# Reading a Helical Docking Site, One Replacement at a Time

Start with an arginine. It sits on a helix of the target, long and positively charged, and in the starting model four different binder residues lean on it or pair with it. The target is a DUF1318 domain-containing protein from Gammaproteobacteria, and the sequence used here may be only one domain of it.

Target sequence: MKKFLVSTFIALLTLSSVTISTASHAQQMTLQQAMDQLQQAKANGWVGEQPNGYLGVVEQTATAQQIAERINEARRQEYTRIAEENDIAVADVELLAGKRAIERSASGHFIKVDGQWRKKP

That arginine is the target's Arg100. Around it the site was mostly helical, with greasy side chains such as Met35, Ile82 and Leu96 set among charged ones such as Glu78, Arg81 and Glu85. The binder was a minibinder of 67 residues.

Starting binder sequence: NELEEAEKELLDLQVQYILFPFDKGMENKLGSEDDDGEPDSEDERIAARMRRPIRRNRRYVRRLRAQ

A model of the two together, with the target as the first chain:
Amino acid sequence: MKKFLVSTFIALLTLSSVTISTASHAQQMTLQQAMDQLQQAKANGWVGEQPNGYLGVVEQTATAQQIAERINEARRQEYTRIAEENDIAVADVELLAGKRAIERSASGHFIKVDGQWRKKP
Amino acid sequence: NELEEAEKELLDLQVQYILFPFDKGMENKLGSEDDDGEPDSEDERIAARMRRPIRRNRRYVRRLRAQ
Repeated sequence: MKKFLVSTFIALLTLSSVTISTASHAQQMTLQQAMDQLQQAKANGWVGEQPNGYLGVVEQTATAQQIAERINEARRQEYTRIAEENDIAVADVELLAGKRAIERSASGHFIKVDGQWRKKP
Repeated sequence: NELEEAEKELLDLQVQYILFPFDKGMENKLGSEDDDGEPDSEDERIAARMRRPIRRNRRYVRRLRAQ
């Protein structure tokens, strides 16, 4: 008479499954939504033009930050495309764009001058 | 020299053009310097007028480089 019974192991499952389901419900503003709001954001003094070619946040709100973030992301893509076409550093495009964006800003909109936000005369 | 001046003018025109769509909420015009279709709004007419000298200057720079 042969054959032994193999011991049954009870696998102890530790059920410390802390499933941190971060439902990522960060509302992501689309580029079109940011572009639609940009002139009002400038008029409200939420964002302003900077010499570096990018919008800065003047009034720290989530909406102002989302507008600046989406616009700056798209601007960087355009500056890169132009820099590649012209075989120049992207920084050269950014600085020229900042100069032109400040020149085009409406009276009363914020622009950054010497590191300080000022309303354009 | 003529080529350097033409290249600087082209760059300035391109930079001014890419800022315009952001100010007007015209996402569909980003990167559209070669578009010569019929405009269908006043803002699109302005954009089309800005694109013409860009296209002309690209051709001019290309000619100068080929010399």

In the starting model, the binder's first helix did most of the work. Its Leu11, Val15, Ile18, Leu19 and Phe22 packed against the target, while Asp12 paired with Arg100. A loop followed, with Gly25, Glu27 and Glu33 touching the target, and Arg58 reached in from the second helix.

Everything here was computed, not measured: the complexes were predicted structures, and each replacement was judged by how its predicted interface scored. At each step, the parent sequence is the best design so far.

## Step 1: F22L

The first replacement was F22L, on the binder's first helix, and it ranked lower than the parent sequence. Phe22 had packed against the target's Met35, Ile71, Ala74 and Arg75. Leu22 kept only Met35. A likely reason is size: leucine is smaller than phenylalanine and has no aromatic ring, so it probably filled the pocket less well. The parent sequence stayed as it was.

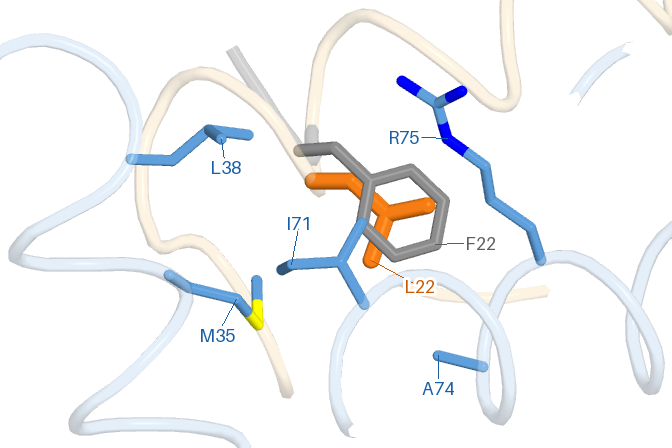
Close-up of F22L, with the old side chain in gray, the new one in orange and the target's Met35, Leu38, Ile71, Ala74 and Arg75 in blue. In every panel, a dashed line is a polar contact in that particular model; a bond that most other predictions lack is treated as absent in the text.

## Step 2: F22T with E27L

Two replacements came together here, F22T on the first helix and E27L in the loop. The pair was predicted to be harmless, ranking about level with the parent sequence. That is surprising, because Thr22 made only slight contact with the target's Leu38 and lost all of Phe22's packing. Leu27 still packed on Met35, but not on Leu31 or Gln32, and it lost the hydrogen bond from Glu27's side chain to the backbone of Gln32. The contacts do not explain the even result, and the pair cannot show whether one replacement offset the other. Neither was carried forward.

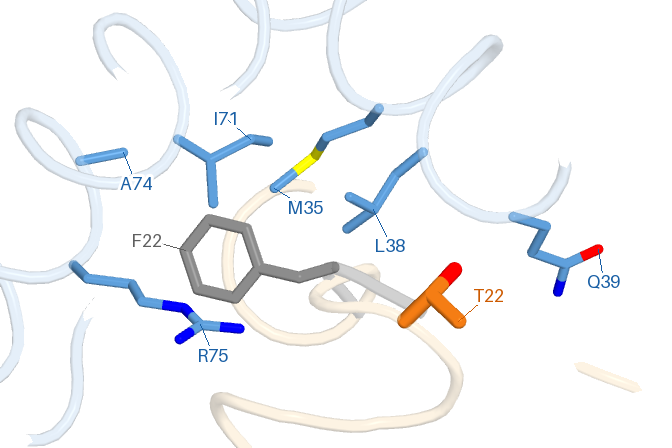
Close-up of F22T, with the target's Met35, Leu38, Gln39, Ile71, Ala74 and Arg75.

## Step 3: E33D

Next came E33D, in the binder's loop, and the modelled interface was essentially unchanged. Glu33 had formed a salt bridge with the target's Arg81. Asp33 carries the same negative charge on a shorter side chain, and it made no lasting contact. The inference is that this one salt bridge added little to the predicted interface. The parent sequence kept Glu33.

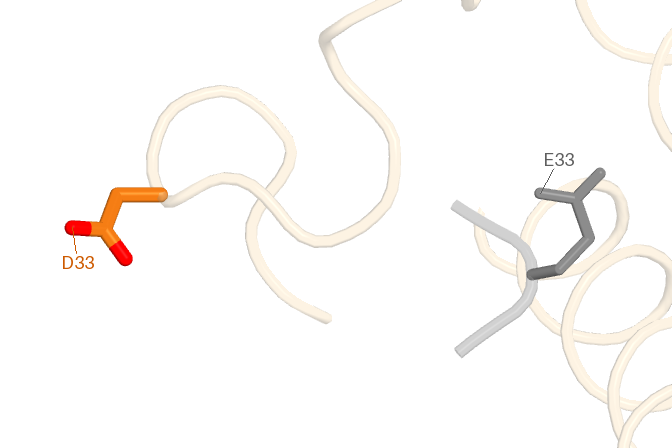
Close-up of E33D, with the old binder laid onto the new pose and no target residue close enough to be drawn.

## Step 4: E7K

E7K, near the start of the first helix, outperformed the parent sequence in silico. Glu7 had made no steady contact with the target, and Lys7 only grazed Asn86. The more telling change may be the charge. Asn86 sits between two acidic target residues, Glu85 and Asp87, so a positive side chain probably suits this corner better than a negative one. Lys7 was carried forward into the new parent sequence.

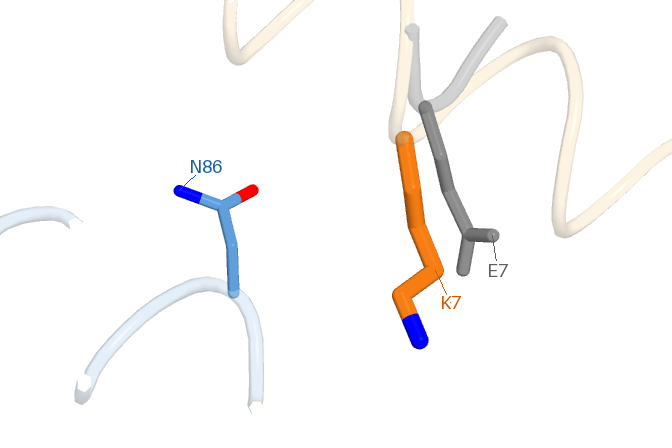
Close-up of E7K, with the target's Asn86.

## Step 5: L10Q

L10Q, also on the first helix, was predicted to be harmless and no more than that. Leu10 had lightly touched the target's Glu85 and Asn86, and Gln10 touched the same two residues just as lightly. With so little contact on either side of the swap, side-chain polarity probably mattered little here. Leu10 stayed.

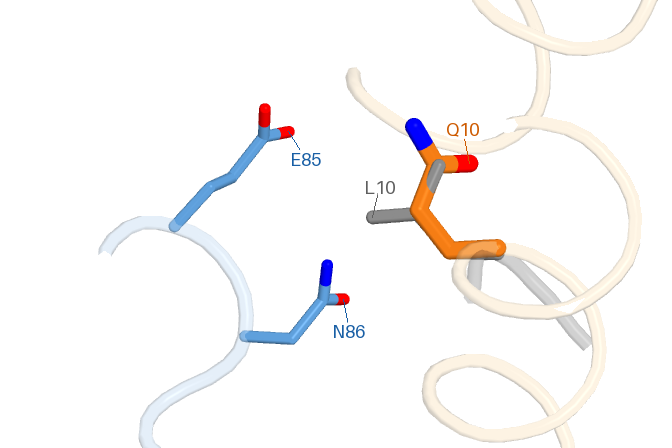
Close-up of L10Q, with the target's Glu85 and Asn86.

## Step 6: Q14N

Q14N, one helical turn further along, was predicted to be very harmful. In the parent sequence, Gln14 packed on the target's Ile82 and hydrogen-bonded to Glu85 and Asn86. The variant gave no reliable placement, so its new contacts cannot be read. Asparagine has the same amide group on a shorter side chain, and the loss of reach is the likeliest reason for the drop. Gln14 was retained.

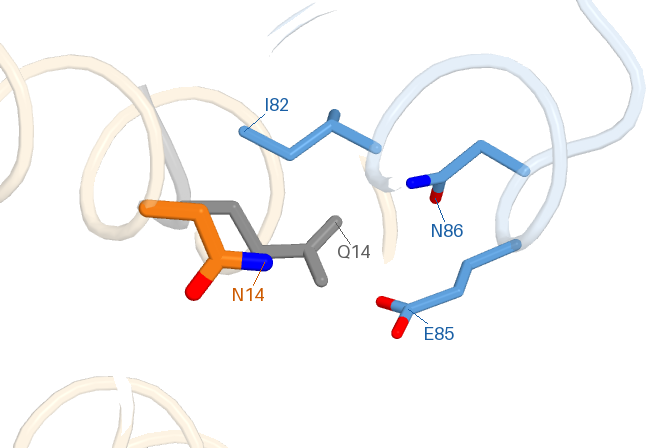
Close-up of Q14N, with the target's Ile82, Glu85 and Asn86.

## Step 7: I18N with G25V

I18N on the first helix and G25V in the loop were tried together, and the modelled interface deteriorated badly. Ile18 had packed on the target's Tyr79 and Ile82; Asn18 packed on Glu78 instead. Gly25 had made a hydrogen bond through its backbone to Gln32, and Val25 made no steady contact. Nearby, Asp23 lost its salt bridge with Arg104, and Glu27 lost its hydrogen bond to Gln32. A polar side chain in a greasy spot and added bulk in a tight loop could each have hurt, but the pair does not separate them. The parent sequence kept both original residues.

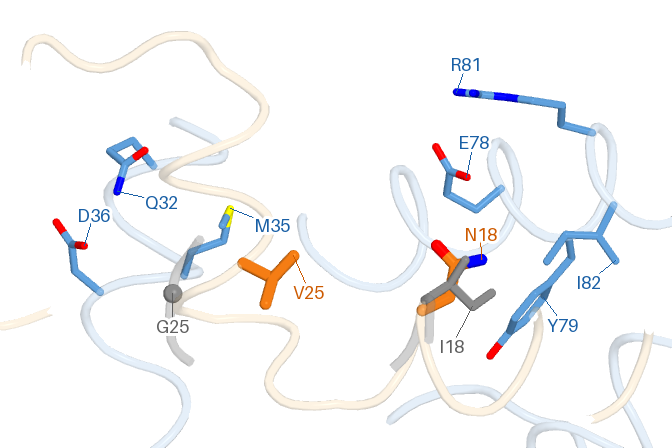
Close-up of I18N and G25V, with the target's Gln32, Met35, Asp36, Glu78, Tyr79, Arg81 and Ile82.

## Step 8: K7H

K7H returned to the site of the earlier charge swap and ranked about the same as the parent sequence. Lys7 and His7 both did little more than brush the target's Asn86. Histidine is polar and can carry a positive charge, so it probably met the same modest demands as lysine. Lys7 remained in place.

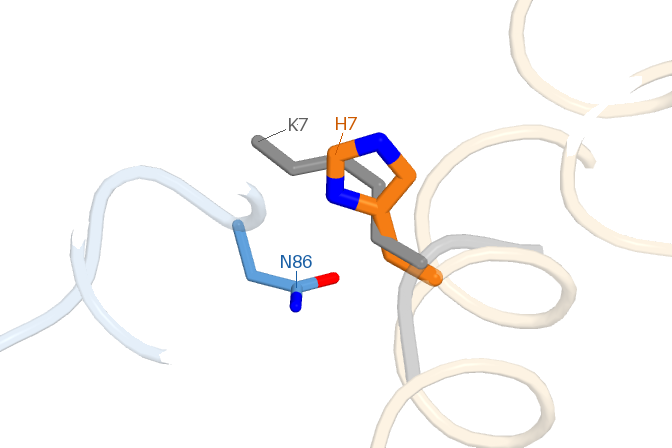
Close-up of K7H, with the target's Asn86.

## Step 9: D12K with N57Q

D12K on the first helix was paired with N57Q on the second, and together they were predicted to be helpful. On paper, the first looks like a loss: Asp12 had formed a salt bridge with the target's Arg100, while Lys12 has the same charge as that arginine and made no steady contact. Residue 57 touched nothing before or after. The gains appeared elsewhere, as Lys7 formed a salt bridge with Asp87 and Leu11 packed on Asn86. The contacts at the two changed positions do not explain the improvement, and the credit cannot be divided. Both replacements entered the parent sequence.

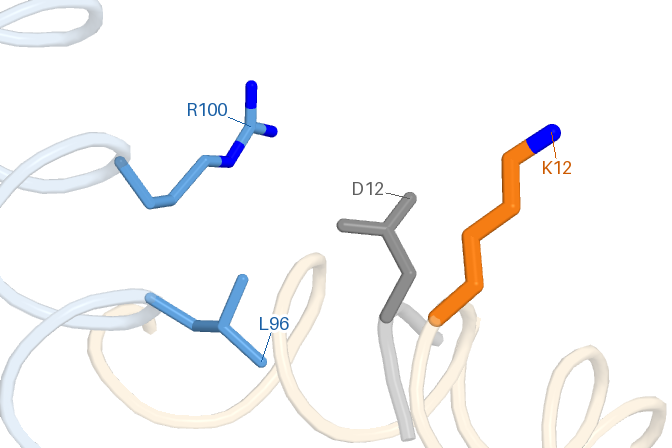
Close-up of D12K, with the target's Leu96 and Arg100.

## Step 10: F22V with R58Y

F22V and R58Y, one on each helix, were expected to hurt binding severely. Phe22 now packed on the target's Met35, Ile71, Ala74, Arg75 and Glu78. Arg58 sat close to Arg81, a like charge, but also packed on Glu85 and formed a salt bridge with it. No trustworthy pose emerged for the variant. Valine is smaller than phenylalanine and not aromatic, and tyrosine lacks arginine's positive charge, so either loss may have contributed. The parent sequence was left alone.

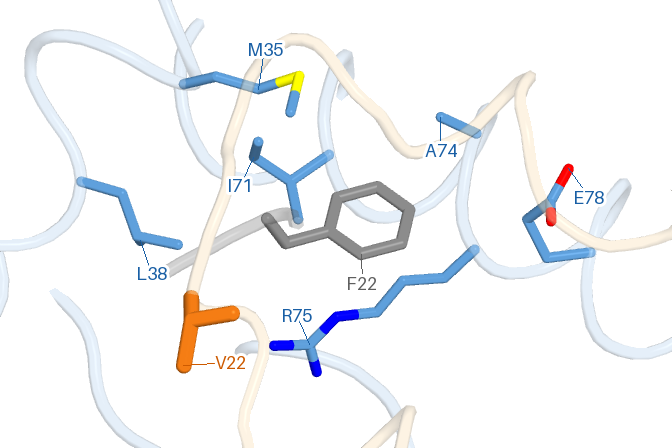
Close-up of F22V, laid onto the earlier design's pose, with the target's Met35, Leu38, Ile71, Ala74, Arg75 and Glu78.

## Step 11: P21L

With P21L, beside Phe22 on the first helix, the modelled interface improved. The direct contact hardly changed, since Pro21 and Leu21 both just touched the target's Met35. Elsewhere, Lys7 exchanged its salt bridge with Asp87 for a side-chain hydrogen bond to the backbone of Asn86, Leu11 packed on Val93, and Val15 packed on Ala97. Proline is generally a poor fit inside a helix, so an easier helix is one possible reason, though the contacts cannot confirm it. Leu21 joined the parent sequence.

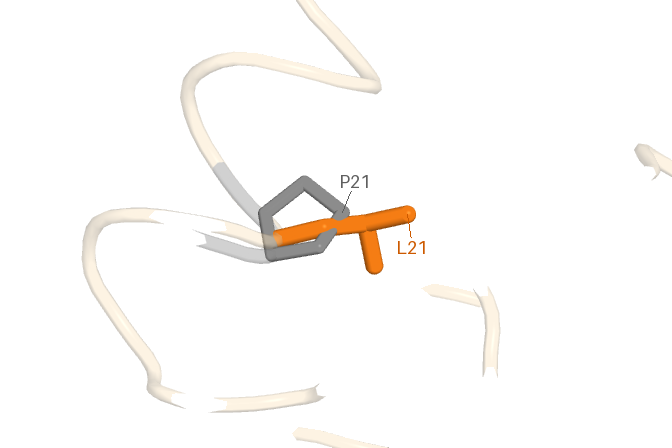
Close-up of P21L, with no target residue close enough to be drawn.

## Step 12: E27L

E27L, previously seen only in a pair, was now tried alone, and it underperformed the parent sequence in silico. Leu27 still packed on the target's Leu31, Gln32 and Met35, just as Glu27 had. What it lacked was the side-chain hydrogen bond to the backbone of Gln32, which leucine cannot make. Gly31 also lost its backbone hydrogen bond to Glu78. The missing polar contact is a plausible reason, although the earlier pair containing E27L had come out even. Glu27 stayed.

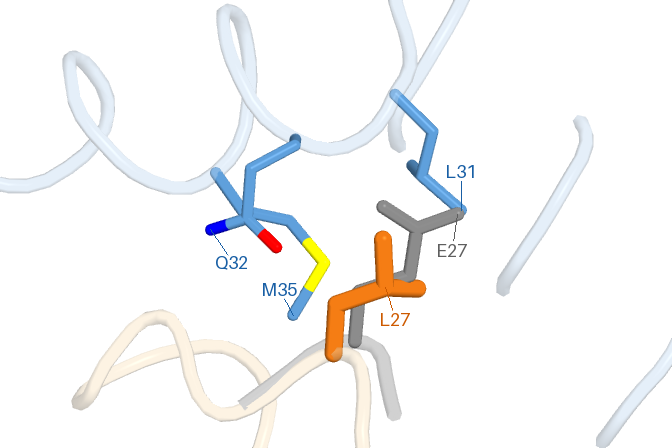
Close-up of E27L, with the target's Leu31, Gln32 and Met35.

## Step 13: Q16N with F20W

Q16N and F20W, both on the first helix, left the predicted ranking about where it was. Gln16 had only skimmed the target's Arg100, whereas Asn16 formed a hydrogen bond with it. Phe20 and Trp20 each made slight contact with Arg104. Both positions seem to lie at the edge of the interface, which may be why even a new hydrogen bond brought no visible gain. Neither replacement was adopted.

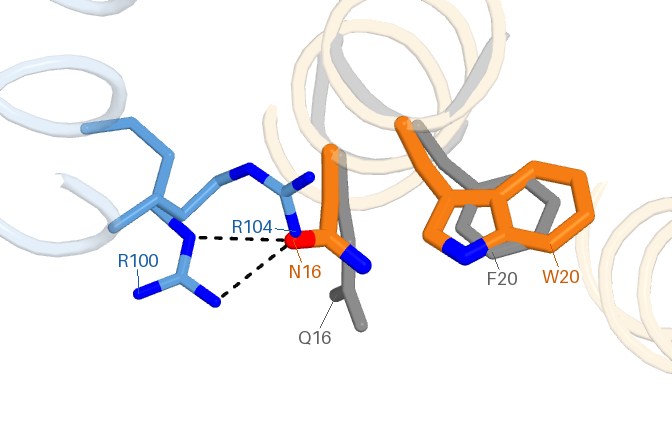
Close-up of Q16N and F20W, with the target's Arg100 and Arg104.

## Step 14: K7H

K7H was tried once more, now on a different parent sequence, and again it was predicted to be neutral. Lys7 packed on the target's Asn86 and hydrogen-bonded to its backbone. His7 also packed on Asn86 and hydrogen-bonded to it. Both side chains are polar and could serve this spot, which fits the even result. Lys7 was kept.

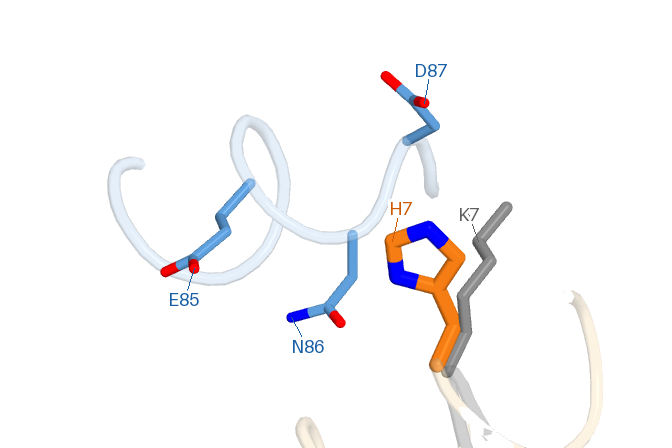
Close-up of K7H, with the target's Glu85, Asn86 and Asp87.

## Step 15: K12Q with G25A

K12Q on the first helix and G25A in the loop ranked lower as a pair. Gln12 packed on the target's Leu96, which Lys12 had merely grazed, so the contacts there did not get poorer. In the loop, Gly25 lost its backbone hydrogen bond to Gln32, and Ala25 packed on Met35 instead. Glu27 also gave up its contacts with Leu31 and Gln32. Even alanine's small side chain may have been too much beside Gln32, but K12Q could have played a part. The parent sequence kept Lys12 and Gly25.

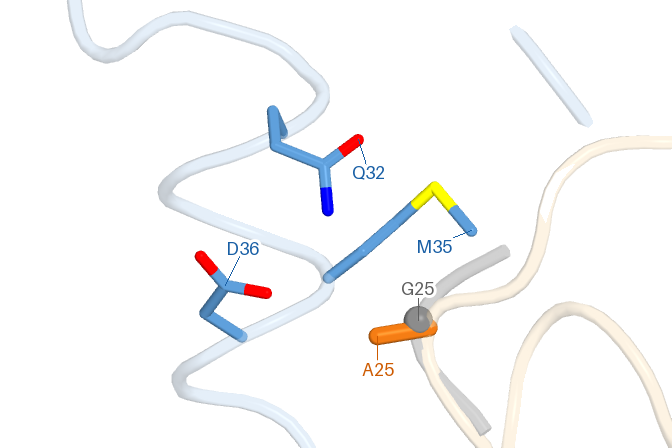
Close-up of G25A, with the target's Gln32, Met35 and Asp36.

## Step 16: L19I

L19I, on the first helix, was expected neither to help nor to hurt. Leu19 had packed on the target's Arg100, Ala101 and Arg104. Ile19 held on to Arg100 and Ala101 and exchanged Arg104 for Ala97. The two side chains are equally greasy and similar in size, which probably accounts for the tie. Leu19 stayed.

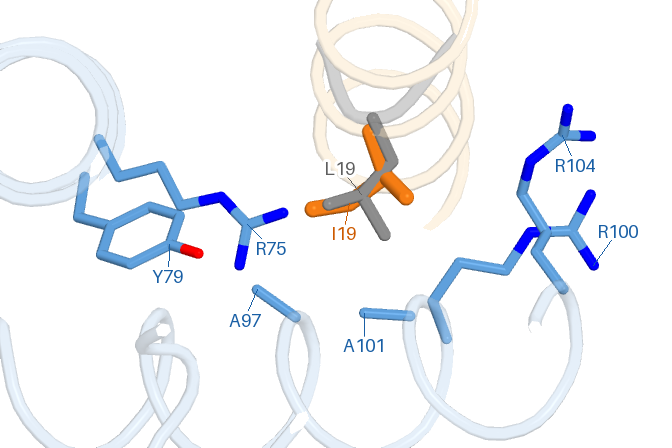
Close-up of L19I, with the target's Arg75, Tyr79, Ala97, Arg100, Ala101 and Arg104.

## The design that came out on top

The best design overall was the parent sequence formed at step 11. It carried E7K, D12K, N57Q and P21L, and it ranked far higher than the starting design.

Final binder sequence: NELEEAKKELLKLQVQYILFLFDKGMENKLGSEDDDGEPDSEDERIAARMRRPIRRQRRYVRRLRAQ

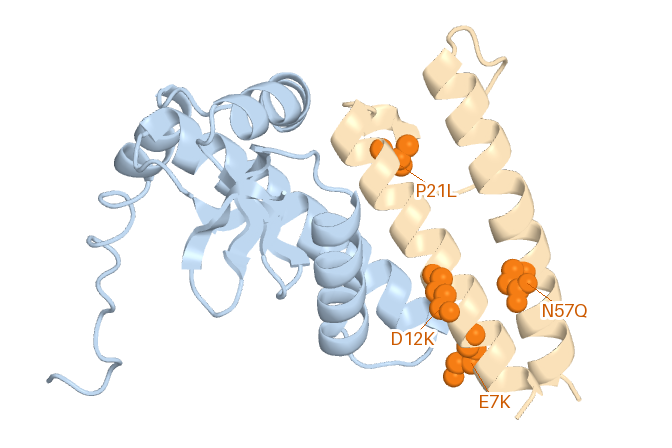
The whole final complex, with the target in pale blue, the binder in pale orange and the side chains that differ from the start shown as orange spheres.

## What this target wants from a binder

The predictions favor a first helix with a greasy face. Position 22 is best served by phenylalanine, packed among Met35, Ile71, Ala74 and Arg75. Leucine alone ranked lower there, and valine ranked far lower alongside R58Y, though threonine paired with E27L came out even. Ile18, against Tyr79 and Ile82, looks worth keeping, but asparagine was tested there only together with G25V. At position 19, leucine and isoleucine did equally well beside Arg100 and Ala101.

Position 14 calls for glutamine, long enough to pack on Ile82 and hydrogen-bond to Glu85 and Asn86; the shorter asparagine is one to avoid. Near Asn86, position 7 favored lysine over glutamate, with histidine about equal to lysine. Lysine at 12 and leucine at 21 belong in the design as well, although the first arrived with N57Q and neither gain is explained by direct contact.

In the loop, the predictions favor glycine at 25, where both bulkier residues lost the backbone hydrogen bond to Gln32, though each was tested with a partner. Glutamate at 27 outranked leucine when tested alone. Arg58, paired with Glu85, is prudent to keep, but its only replacement came with F22V. Positions 10 and 33 tolerated the single changes tried, and 16 and 20 tolerated theirs as a pair, so they look like places of lower priority. Whether any of these designs truly binds remains a question for experiment.